# Antibody Fv variants against a DUF1858 domain-containing protein

Target, a DUF1858 domain-containing protein from Bacillota: MSKIIDLSKTVYEICTEDSKVIDIMRELGFEGITNPGMLNTAGRFMTLPKGAAMKKISLDKLKEGFESKGYQVKE

Starting Fv, numbered sequentially along each chain: VH: QVQLVQSGAEVKKPGASVKVSCKASGYTFTSNRMHWVRQAPGQGLEWMGYIEPKNGNTKYAQNFQDRVTMTRDTSISTAYMELSRLRSDDTAVYYCAREADIGKQPLGLDYWGQGTTVTVSS VL: DIVMSQSPSSLSASVGDRVTITCKSSQSVYQYLLGKNFLAWYQQKPGKSPKLLIYWADKLESGVPDRFSGSGSGTDFTLTISSLQPEDFATYYCQQLYSSYTFGQGTKLEIK

Predicted structure:
């Protein structure tokens, strides 16, 4: 399995493809969207850039968070 | 005309496994989640899980997690549910049901198969 | 998992009656980002597969008579039949589709 985060994918897709992503998203301030109900609903159309904009988290901070855990971030 | 046609009735002994099929027609099989729901005699509906035919991803109800396997064959638009280590209290009608959605937002289970009776007895 | 509790478990009614059935969830099924309650209602007649009546708590499924209506939000939901018809005697189920897709235990509606 490659450790790639594709920012064009939905939060649902990213989290179901790799469950370790859930822990990283919680550290970055996205814990609300990672619960099962939120993933099954809003998470099926929410992307990380959209979520970061809503939470006022910079895209660079988002990339750094994943990169520090060994992920490559694909825009 | 969406249609879900299930395999026929099964009689099994405790400890055996059963595999029920659900053939879909009248829509794009890979566009919707397929659920499995069972109903014991005189009892209510019990959600077992779903499969996403597009990618094979599954979600199982906790009390079936260790005994159920849901699969599909997209080439014949057919979903499968296999329940292992059968007990007498697994005697039920087993339904497949399609998840309706608008923009991936679930509405409900809009089309149901006819049901498959599984009887587990010694 | 979200537990769904229906009330009553059964009731008897006459043709022409107004009937209400309630459904209560252990957690909210309202998605504030989408403005939707992920709650469905089903009708099931003996020996038949369930039939979807209501989705998103208050939207009528195509082909369902308008004497059926749904209301409520969050954790408390109601199915109403405004004037009961002979074909409405059945068992009714609520289901949440927010997560884990649990059903209520059912409400059996019988002729008086």
């Amino acid at each position: 399995m490659s450790k790639i985060i594709d920012l064009s994918k939905t939060v649902y897709e990213i989290c179901t493809e790799d469950s370790k992503v859930i822990d990283i998203m919680r550290e970055l301030g996205f814990e609300g969207i990672t619960n099962p109900g939120m993933l099954n609903t809003a998470g099926r159309f929410m992307t990380l850039p959209k979520g970061a904009a809503m939470k006022k988290i910079s895209l660079d901070k988002l990339k750094e968070g994943f990169e520090s855990k060994g992920y490559q971030v694909k825009e | 005309q969406v249609q879900l046609v299930q395999s026929g009735a099964e009689v099994k002994k405790p400890g055996a496994s059963v595999k029920v099929s659900c053939k879909a027609s009248g829509y794009t099989f890979t566009s919707n989640r397929m659920h499995w729901v069972r109903q014991a005699p005189g009892q209510g509906l019990e959600w077992m899980g779903y499969i996403e035919p597009k990618n094979g991803n599954t979600k199982y109800a906790q009390n079936f997690q260790d005994r159920v396997t849901m699969t599909r064959d997209t080439s014949i638009s057919t979903a499968y549910m296999e329940l292992s280590r059968l007990r007498s209290d697994d005697t039920a009608v087993y339904y497949c049901a399609r998840e309706a959605d608008i923009g991936k937002q679930p509405l409900g289970l809009d089309y149901w198969g006819q049901g498959t009776t599984v009887t587990v007895s010694s | 998992d979200i537990v769904m509790s229906q009330s009553p478990s059964s009731l008897s009614a006459s043709v022409g009656d107004r009937v209400t059935i309630t459904c209560k969830s252990s957690q909210s099924v309202y998605q504030y980002l989408l403005g939707k309650n992920f709650l469905a209602w089903y009708q099931q007649k003996p020996g038949k597969s369930p039939k979807l009546l209501i989705y998103w708590a208050d939207k009528l499924e195509s082909g369902v008579p308008d004497r059926f209506s749904g209301s409520g939000s969050g954790t408390d939901f109601t199915l109403t039949i405004s004037s009961l018809q002979p074909e409405d005697f059945a068992t009714y189920y609520c289901q949440q589709l927010y997560s884990s897709y649990t059903f209520g235990q059912g409400t059996k509606l019988e002729i008086k």

All structures and binding outcomes here are predictions from modelled interfaces, not measurements.

## Heavy E99D

For the starting binder, heavy E99D was predicted to hinder binding severely. In CDR-H3, heavy E99 had formed a salt bridge with target R44. Aspartate keeps the charge but is shorter, so it may have reached the arginine poorly in this version of the loop, although no reliable pose was obtained to confirm this.

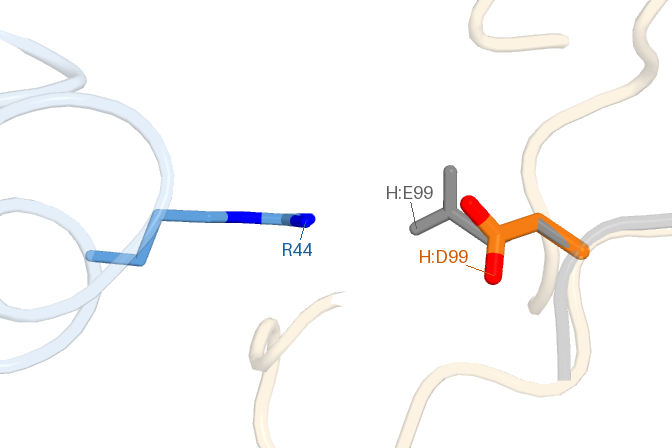
Heavy E99D laid onto the earlier pose near target R44, with the old side chain gray, the new one orange and the target blue. Here and below, any dashes link polar atoms that lie close in one sampled model; the text follows the consensus of the predictions, so the two can differ.

## Light Y101F

The light Y101F variant seemed, as modelled, to bind about as strongly as the starting design, which was retained. Removing the CDR-L3 hydroxyl cost a hydrogen bond to target N40, and most packing there was also lost. Heavy Q105 gained packing and a hydrogen bond to the backbone of target T41, possibly compensating.

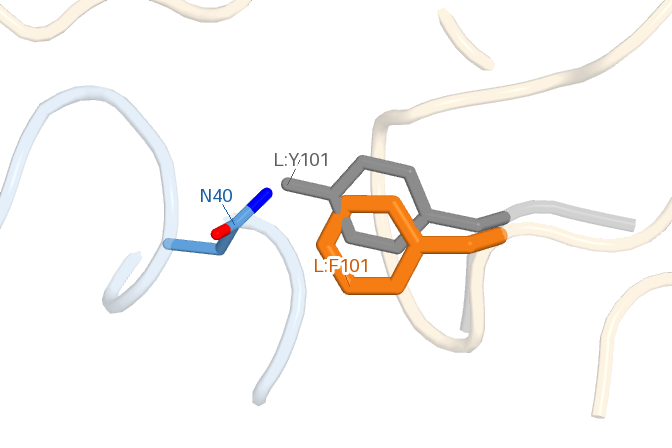
Light Y101F beside target N40.

## Heavy R33D

Heavy R33D appeared to hurt predicted binding relative to the start. The CDR-H1 arginine had hydrogen-bonded to target Y12 and N40 and lain against target R44 despite their like charges. The variant could not be placed confidently, but a short aspartate probably sacrificed more contact than its opposite charge could repay.

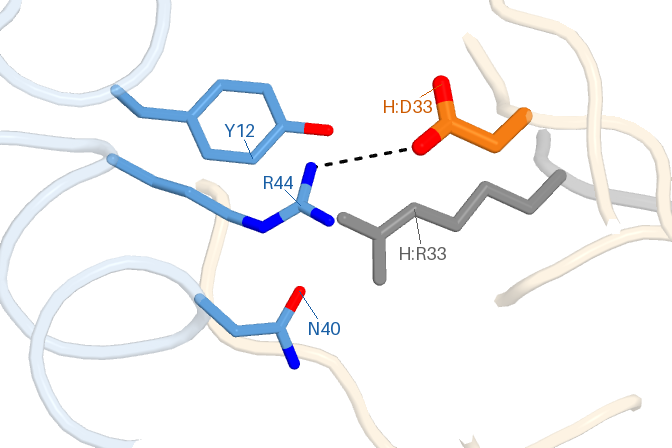
Heavy R33D with target Y12, N40 and R44.

## Light L97F + light Y101F

In the light L97F + light Y101F variant, the predicted interaction was preserved at about the starting level. Light position 97 kept its hydrogen bond to target N40, a backbone contact that needs no particular side chain. Light F101 still rested against N40 without hydrogen bonding, while heavy K104 lost its hold on target R44. Neither mutation was kept.

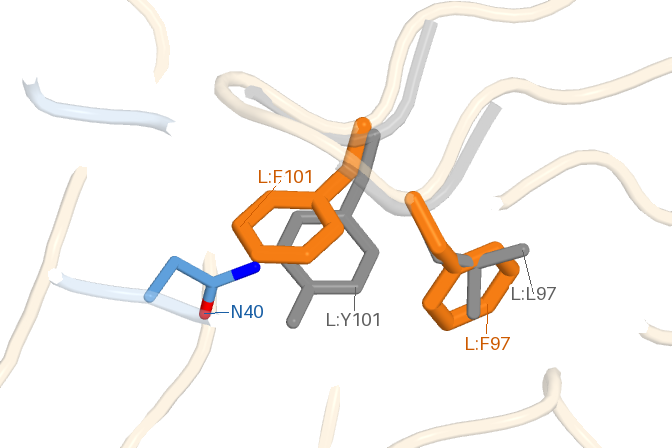
Light L97F + light Y101F around target N40.

## Heavy R33W

Following heavy R33W, the target was expected to be bound about as well as by the starting design, which remained the best so far. Tryptophan gave up the hydrogen bonds to target Y12 and N40 but packed against target Y12 and R44, while heavy E52 stopped packing against Y12. Aromatic contact and relief of charge repulsion may have balanced these losses.

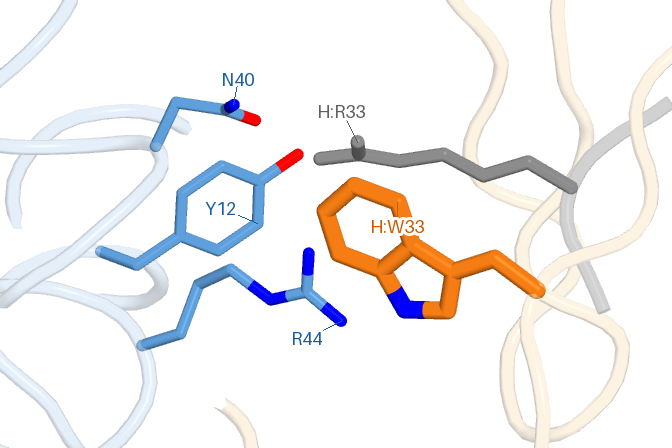
Heavy R33W with target Y12, N40 and R44.

## Heavy P106K

The binding prediction for heavy P106K was a gain over the start. The CDR-H3 proline had only grazed target N40, and the lysine made no lasting contact. Elsewhere, heavy I102 settled against target R44 and F45, and light Q31 against target T41, while heavy K104 released R44 and light L34 left T41. Replacing the rigid proline may have let the loop rearrange. This became the best design so far.

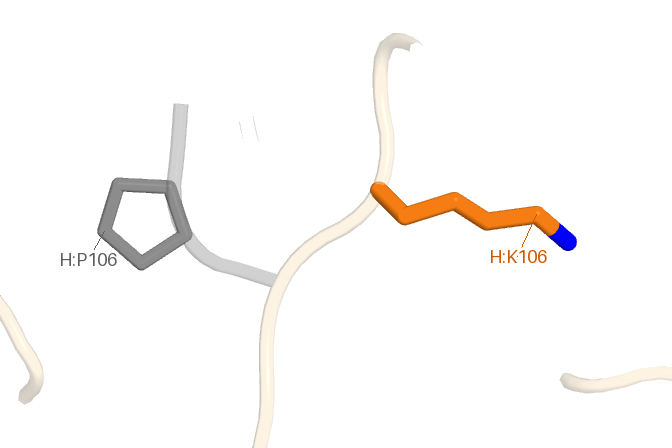
Heavy P106K, with the old binder laid onto the new pose.

## Heavy I102E

For the binder carrying heavy P106K, heavy I102E was predicted to be binding-neutral and was not kept. Isoleucine had contacted target R44 and F45. Glutamate kept the R44 packing and added a salt bridge, but left F45 and approached the like-charged target E13. The light chain gained packing with target M38 and F45 but lost hydrogen bonds to target N40, so the changes plausibly cancelled.

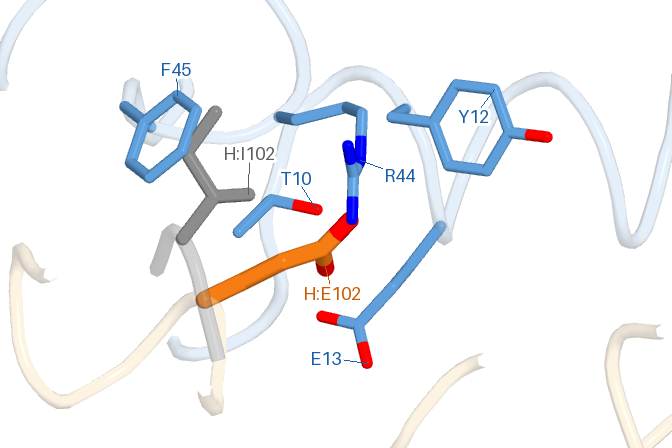
Heavy I102E with target T10, Y12, E13, R44 and F45, the old binder laid onto the new pose.

## Heavy I102W

The heavy I102W variant seemed, as modelled, to bind less strongly than the best design so far. Tryptophan retained contact with target R44 and F45 and extended to target N40 and T41. These contacts did not explain the loss, though the bulky ring may have fitted with strain.

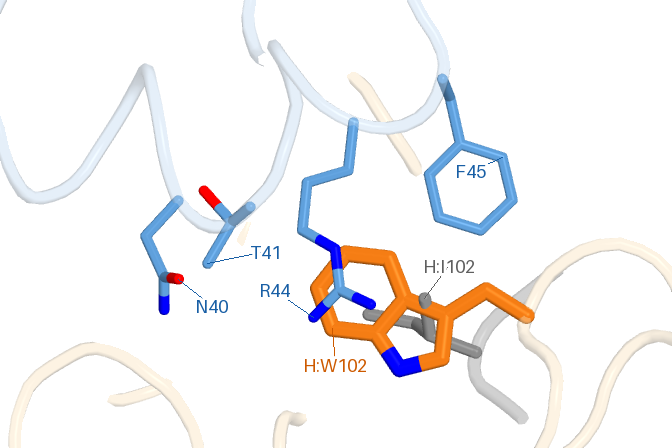
Heavy I102W with target N40, T41, R44 and F45.

## Heavy I102V

Heavy I102V appeared to help predicted binding and joined heavy P106K in the best design so far. Valine, one carbon smaller, still packed against target R44 and F45. Light L33 gained contact with target M38 and light F38 with target F45, while light Y98 lost its contacts with target G37 and N40. The smaller side chain may have let CDR-L1 sit closer.

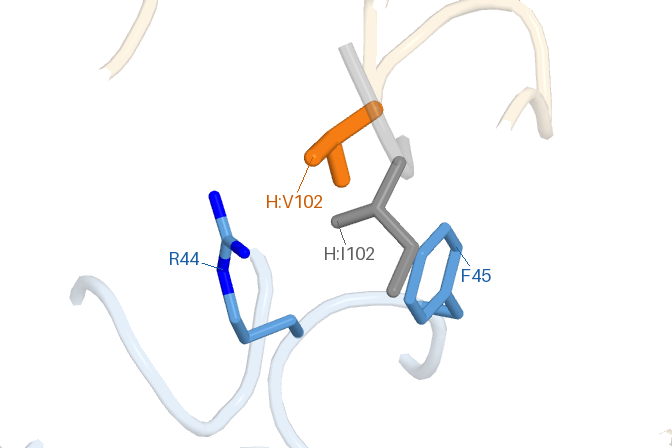
Heavy I102V with target R44 and F45, the old binder laid onto the new pose.

## Heavy Q105N

In the heavy Q105N variant, the predicted interaction was preserved, and the best design so far stayed unchanged. Both glutamine and the shorter asparagine only brushed target F45, suggesting that the length of this CDR-H3 amide mattered little.

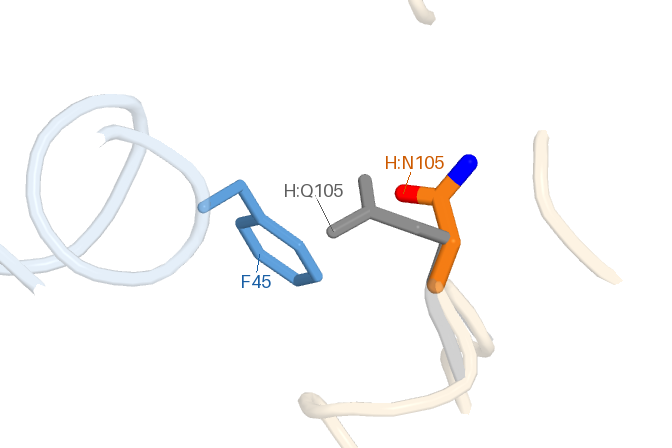
Heavy Q105N beside target F45.

## Light F38Y

Following light F38Y, the target was expected to be bound far worse than by the best design so far. The CDR-L1 phenylalanine had packed against target T41 and F45, whereas tyrosine kept only T41. The pose shifted, separating heavy V102 from target R44 and light W56 from target F45. The added hydroxyl probably suited this close, largely nonpolar site poorly.

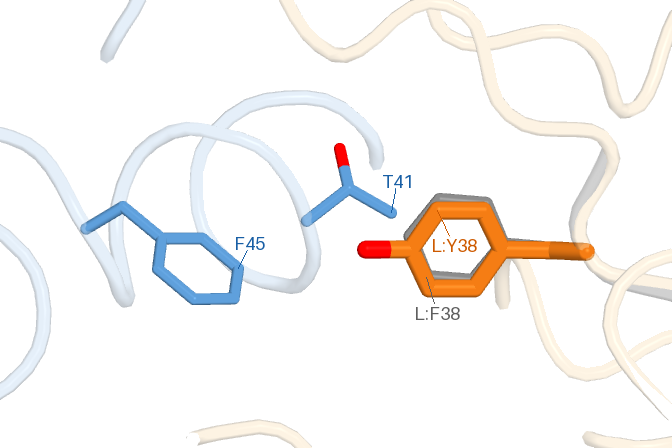
Light F38Y with target T41 and F45, the old binder laid onto the new pose.

## Light L34F

The binding prediction for light L34F was a large loss. Phenylalanine kept the CDR-L1 leucine's contacts with target A42 and F45 and added target T41. CDR-L3 regained backbone hydrogen bonds to target N40, but heavy V102, light Q31 and light L33 parted from target R44, A42 and M38, respectively. The larger ring may have pushed neighbouring contacts apart.

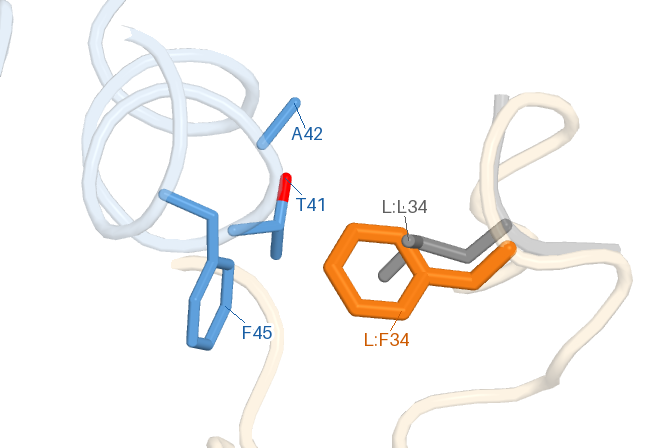
Light L34F with target T41, A42 and F45, the old binder laid onto the new pose.

## Light D58S

For this binder, light D58S was predicted to be binding-neutral and was not kept. Neither residue at this CDR-L2 position touched the target consistently, which probably explains why removing the charge had little effect.

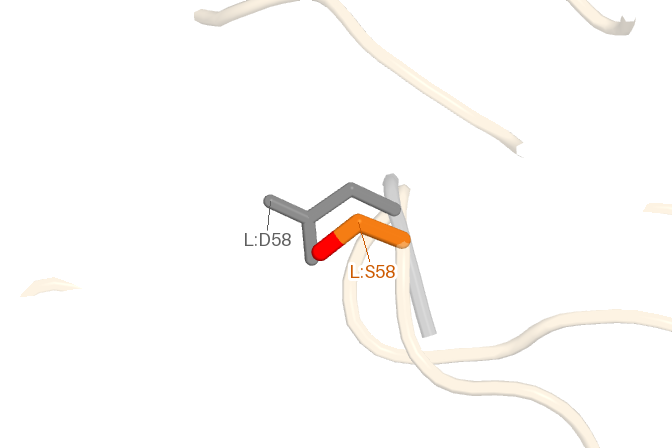
Close-up of light D58S.

## Heavy E52K + light W56D

The heavy E52K + light W56D variant seemed, as modelled, to bind far less strongly than the best design so far. Heavy E52 in CDR-H2 had hydrogen-bonded to and packed against target Y12, and light W56 in CDR-L2 had contacted target F45. No dependable pose emerged. The charge reversal, the exchange of an aromatic ring for an acid, or both could have been responsible.

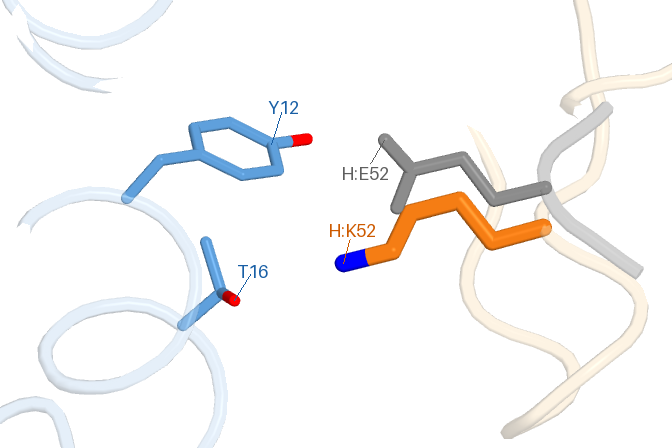
Heavy E52K with target Y12 and T16.

## Light L34S

Light L34S appeared to hurt predicted binding greatly. Serine still touched target F45 but no longer reached target A42. Heavy R33 lost packing with target R44 and light Q31 with target M38, although light Y98 regained a backbone hydrogen bond to target N40. Together with light L34F, this suggested a site suited to a medium-sized hydrophobic residue.

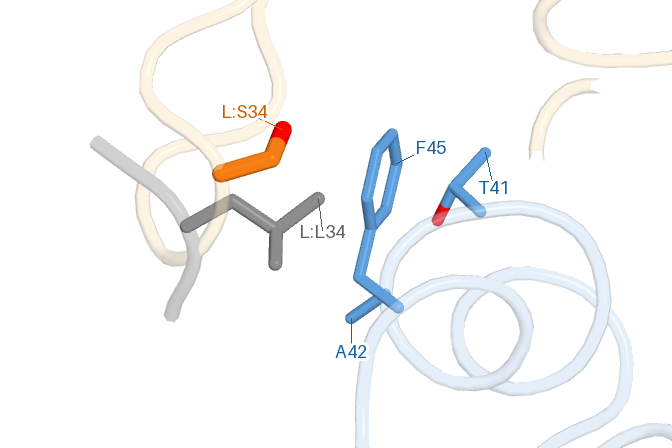
Light L34S with target T41, A42 and F45.

## Light L33I

In the light L33I variant, the predicted interaction was preserved. Isoleucine met target M38 and A42 as leucine had, although light Q31 lost contact with M38. This CDR-L1 position apparently tolerated either branching pattern, and leucine was retained.

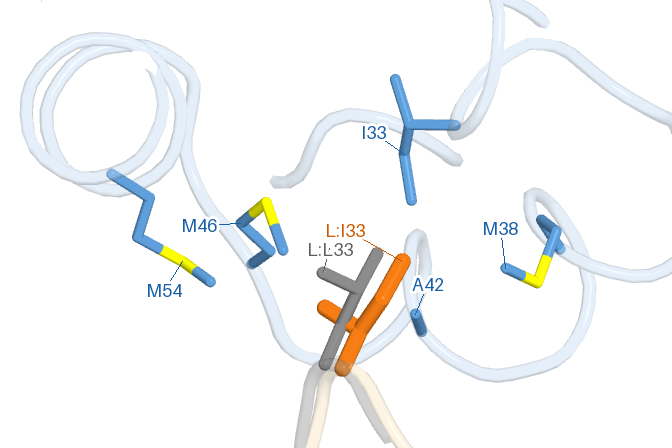
Light L33I with target I33, M38, A42, M46 and M54.

## Heavy E99D + heavy G103K

Following heavy E99D + heavy G103K, the target was expected to be bound better than by the best design so far, and both mutations were kept. Heavy D99 maintained the salt bridge with target R44. Heavy G103 had made no persistent contact, whereas the lysine just reached target E13, perhaps adding weak electrostatic attraction. Since heavy E99D alone had fared far worse in the starting design, the altered CDR-H3 may have positioned the shorter acid better. Neither mutation was tested alone in this background, so neither could be credited separately.

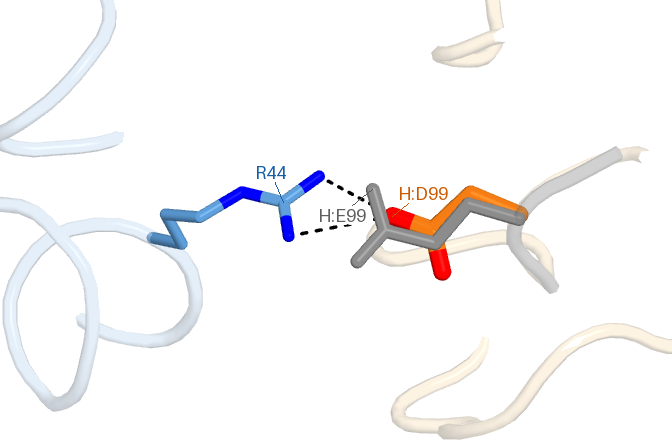
Heavy E99D beside target R44.

## Heavy E99D + I102V + G103K + P106K

The best design overall carried these four CDR-H3 mutations and an unchanged light chain. It was predicted to bind far better than the start, with a confidently modelled interface.

Final sequence: VH: QVQLVQSGAEVKKPGASVKVSCKASGYTFTSNRMHWVRQAPGQGLEWMGYIEPKNGNTKYAQNFQDRVTMTRDTSISTAYMELSRLRSDDTAVYYCARDADVKKQKLGLDYWGQGTTVTVSS VL: DIVMSQSPSSLSASVGDRVTITCKSSQSVYQYLLGKNFLAWYQQKPGKSPKLLIYWADKLESGVPDRFSGSGSGTDFTLTISSLQPEDFATYYCQQLYSSYTFGQGTKLEIK

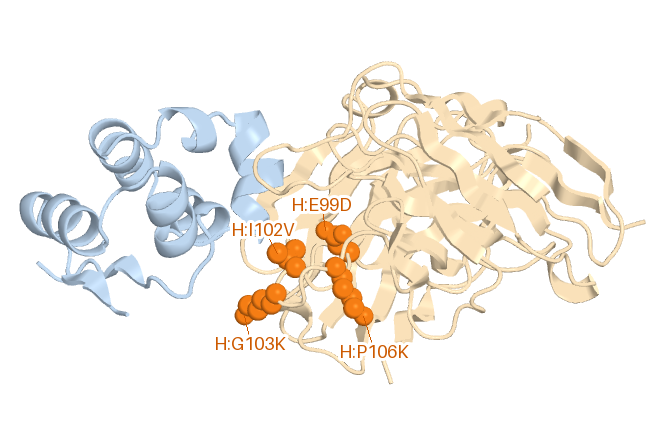
The whole final complex, with the target pale blue, the binder pale orange and side chains that differ from the start as orange spheres.

## What the predictions favored against this target

The predictions favored closely fitted hydrophobic packing over the helical target residues M38, T41, A42 and F45. Light L33, L34, F38 and W56 supplied much of it, supported by light Q31, Y32 and Y98. Light position 33 accepted leucine or isoleucine, but position 34 preferred leucine to phenylalanine or serine, and position 38 preferred phenylalanine to tyrosine. At heavy position 102, against target R44 and F45, compact valine fared best.

Target R44 was paired with an acid at heavy position 99, where aspartate was tolerated in the altered loop but not the original one. Target Y12 was held by heavy E52 and a large residue at heavy position 33, either arginine or tryptophan. Lysine was favored over proline at heavy position 106, apparently through an indirect effect.

The changes to avoid were tryptophan at heavy position 102, aspartate at heavy position 33, the heavy E52K + light W56D pair, and added bulk or polarity at light positions 34 and 38 beside target F45.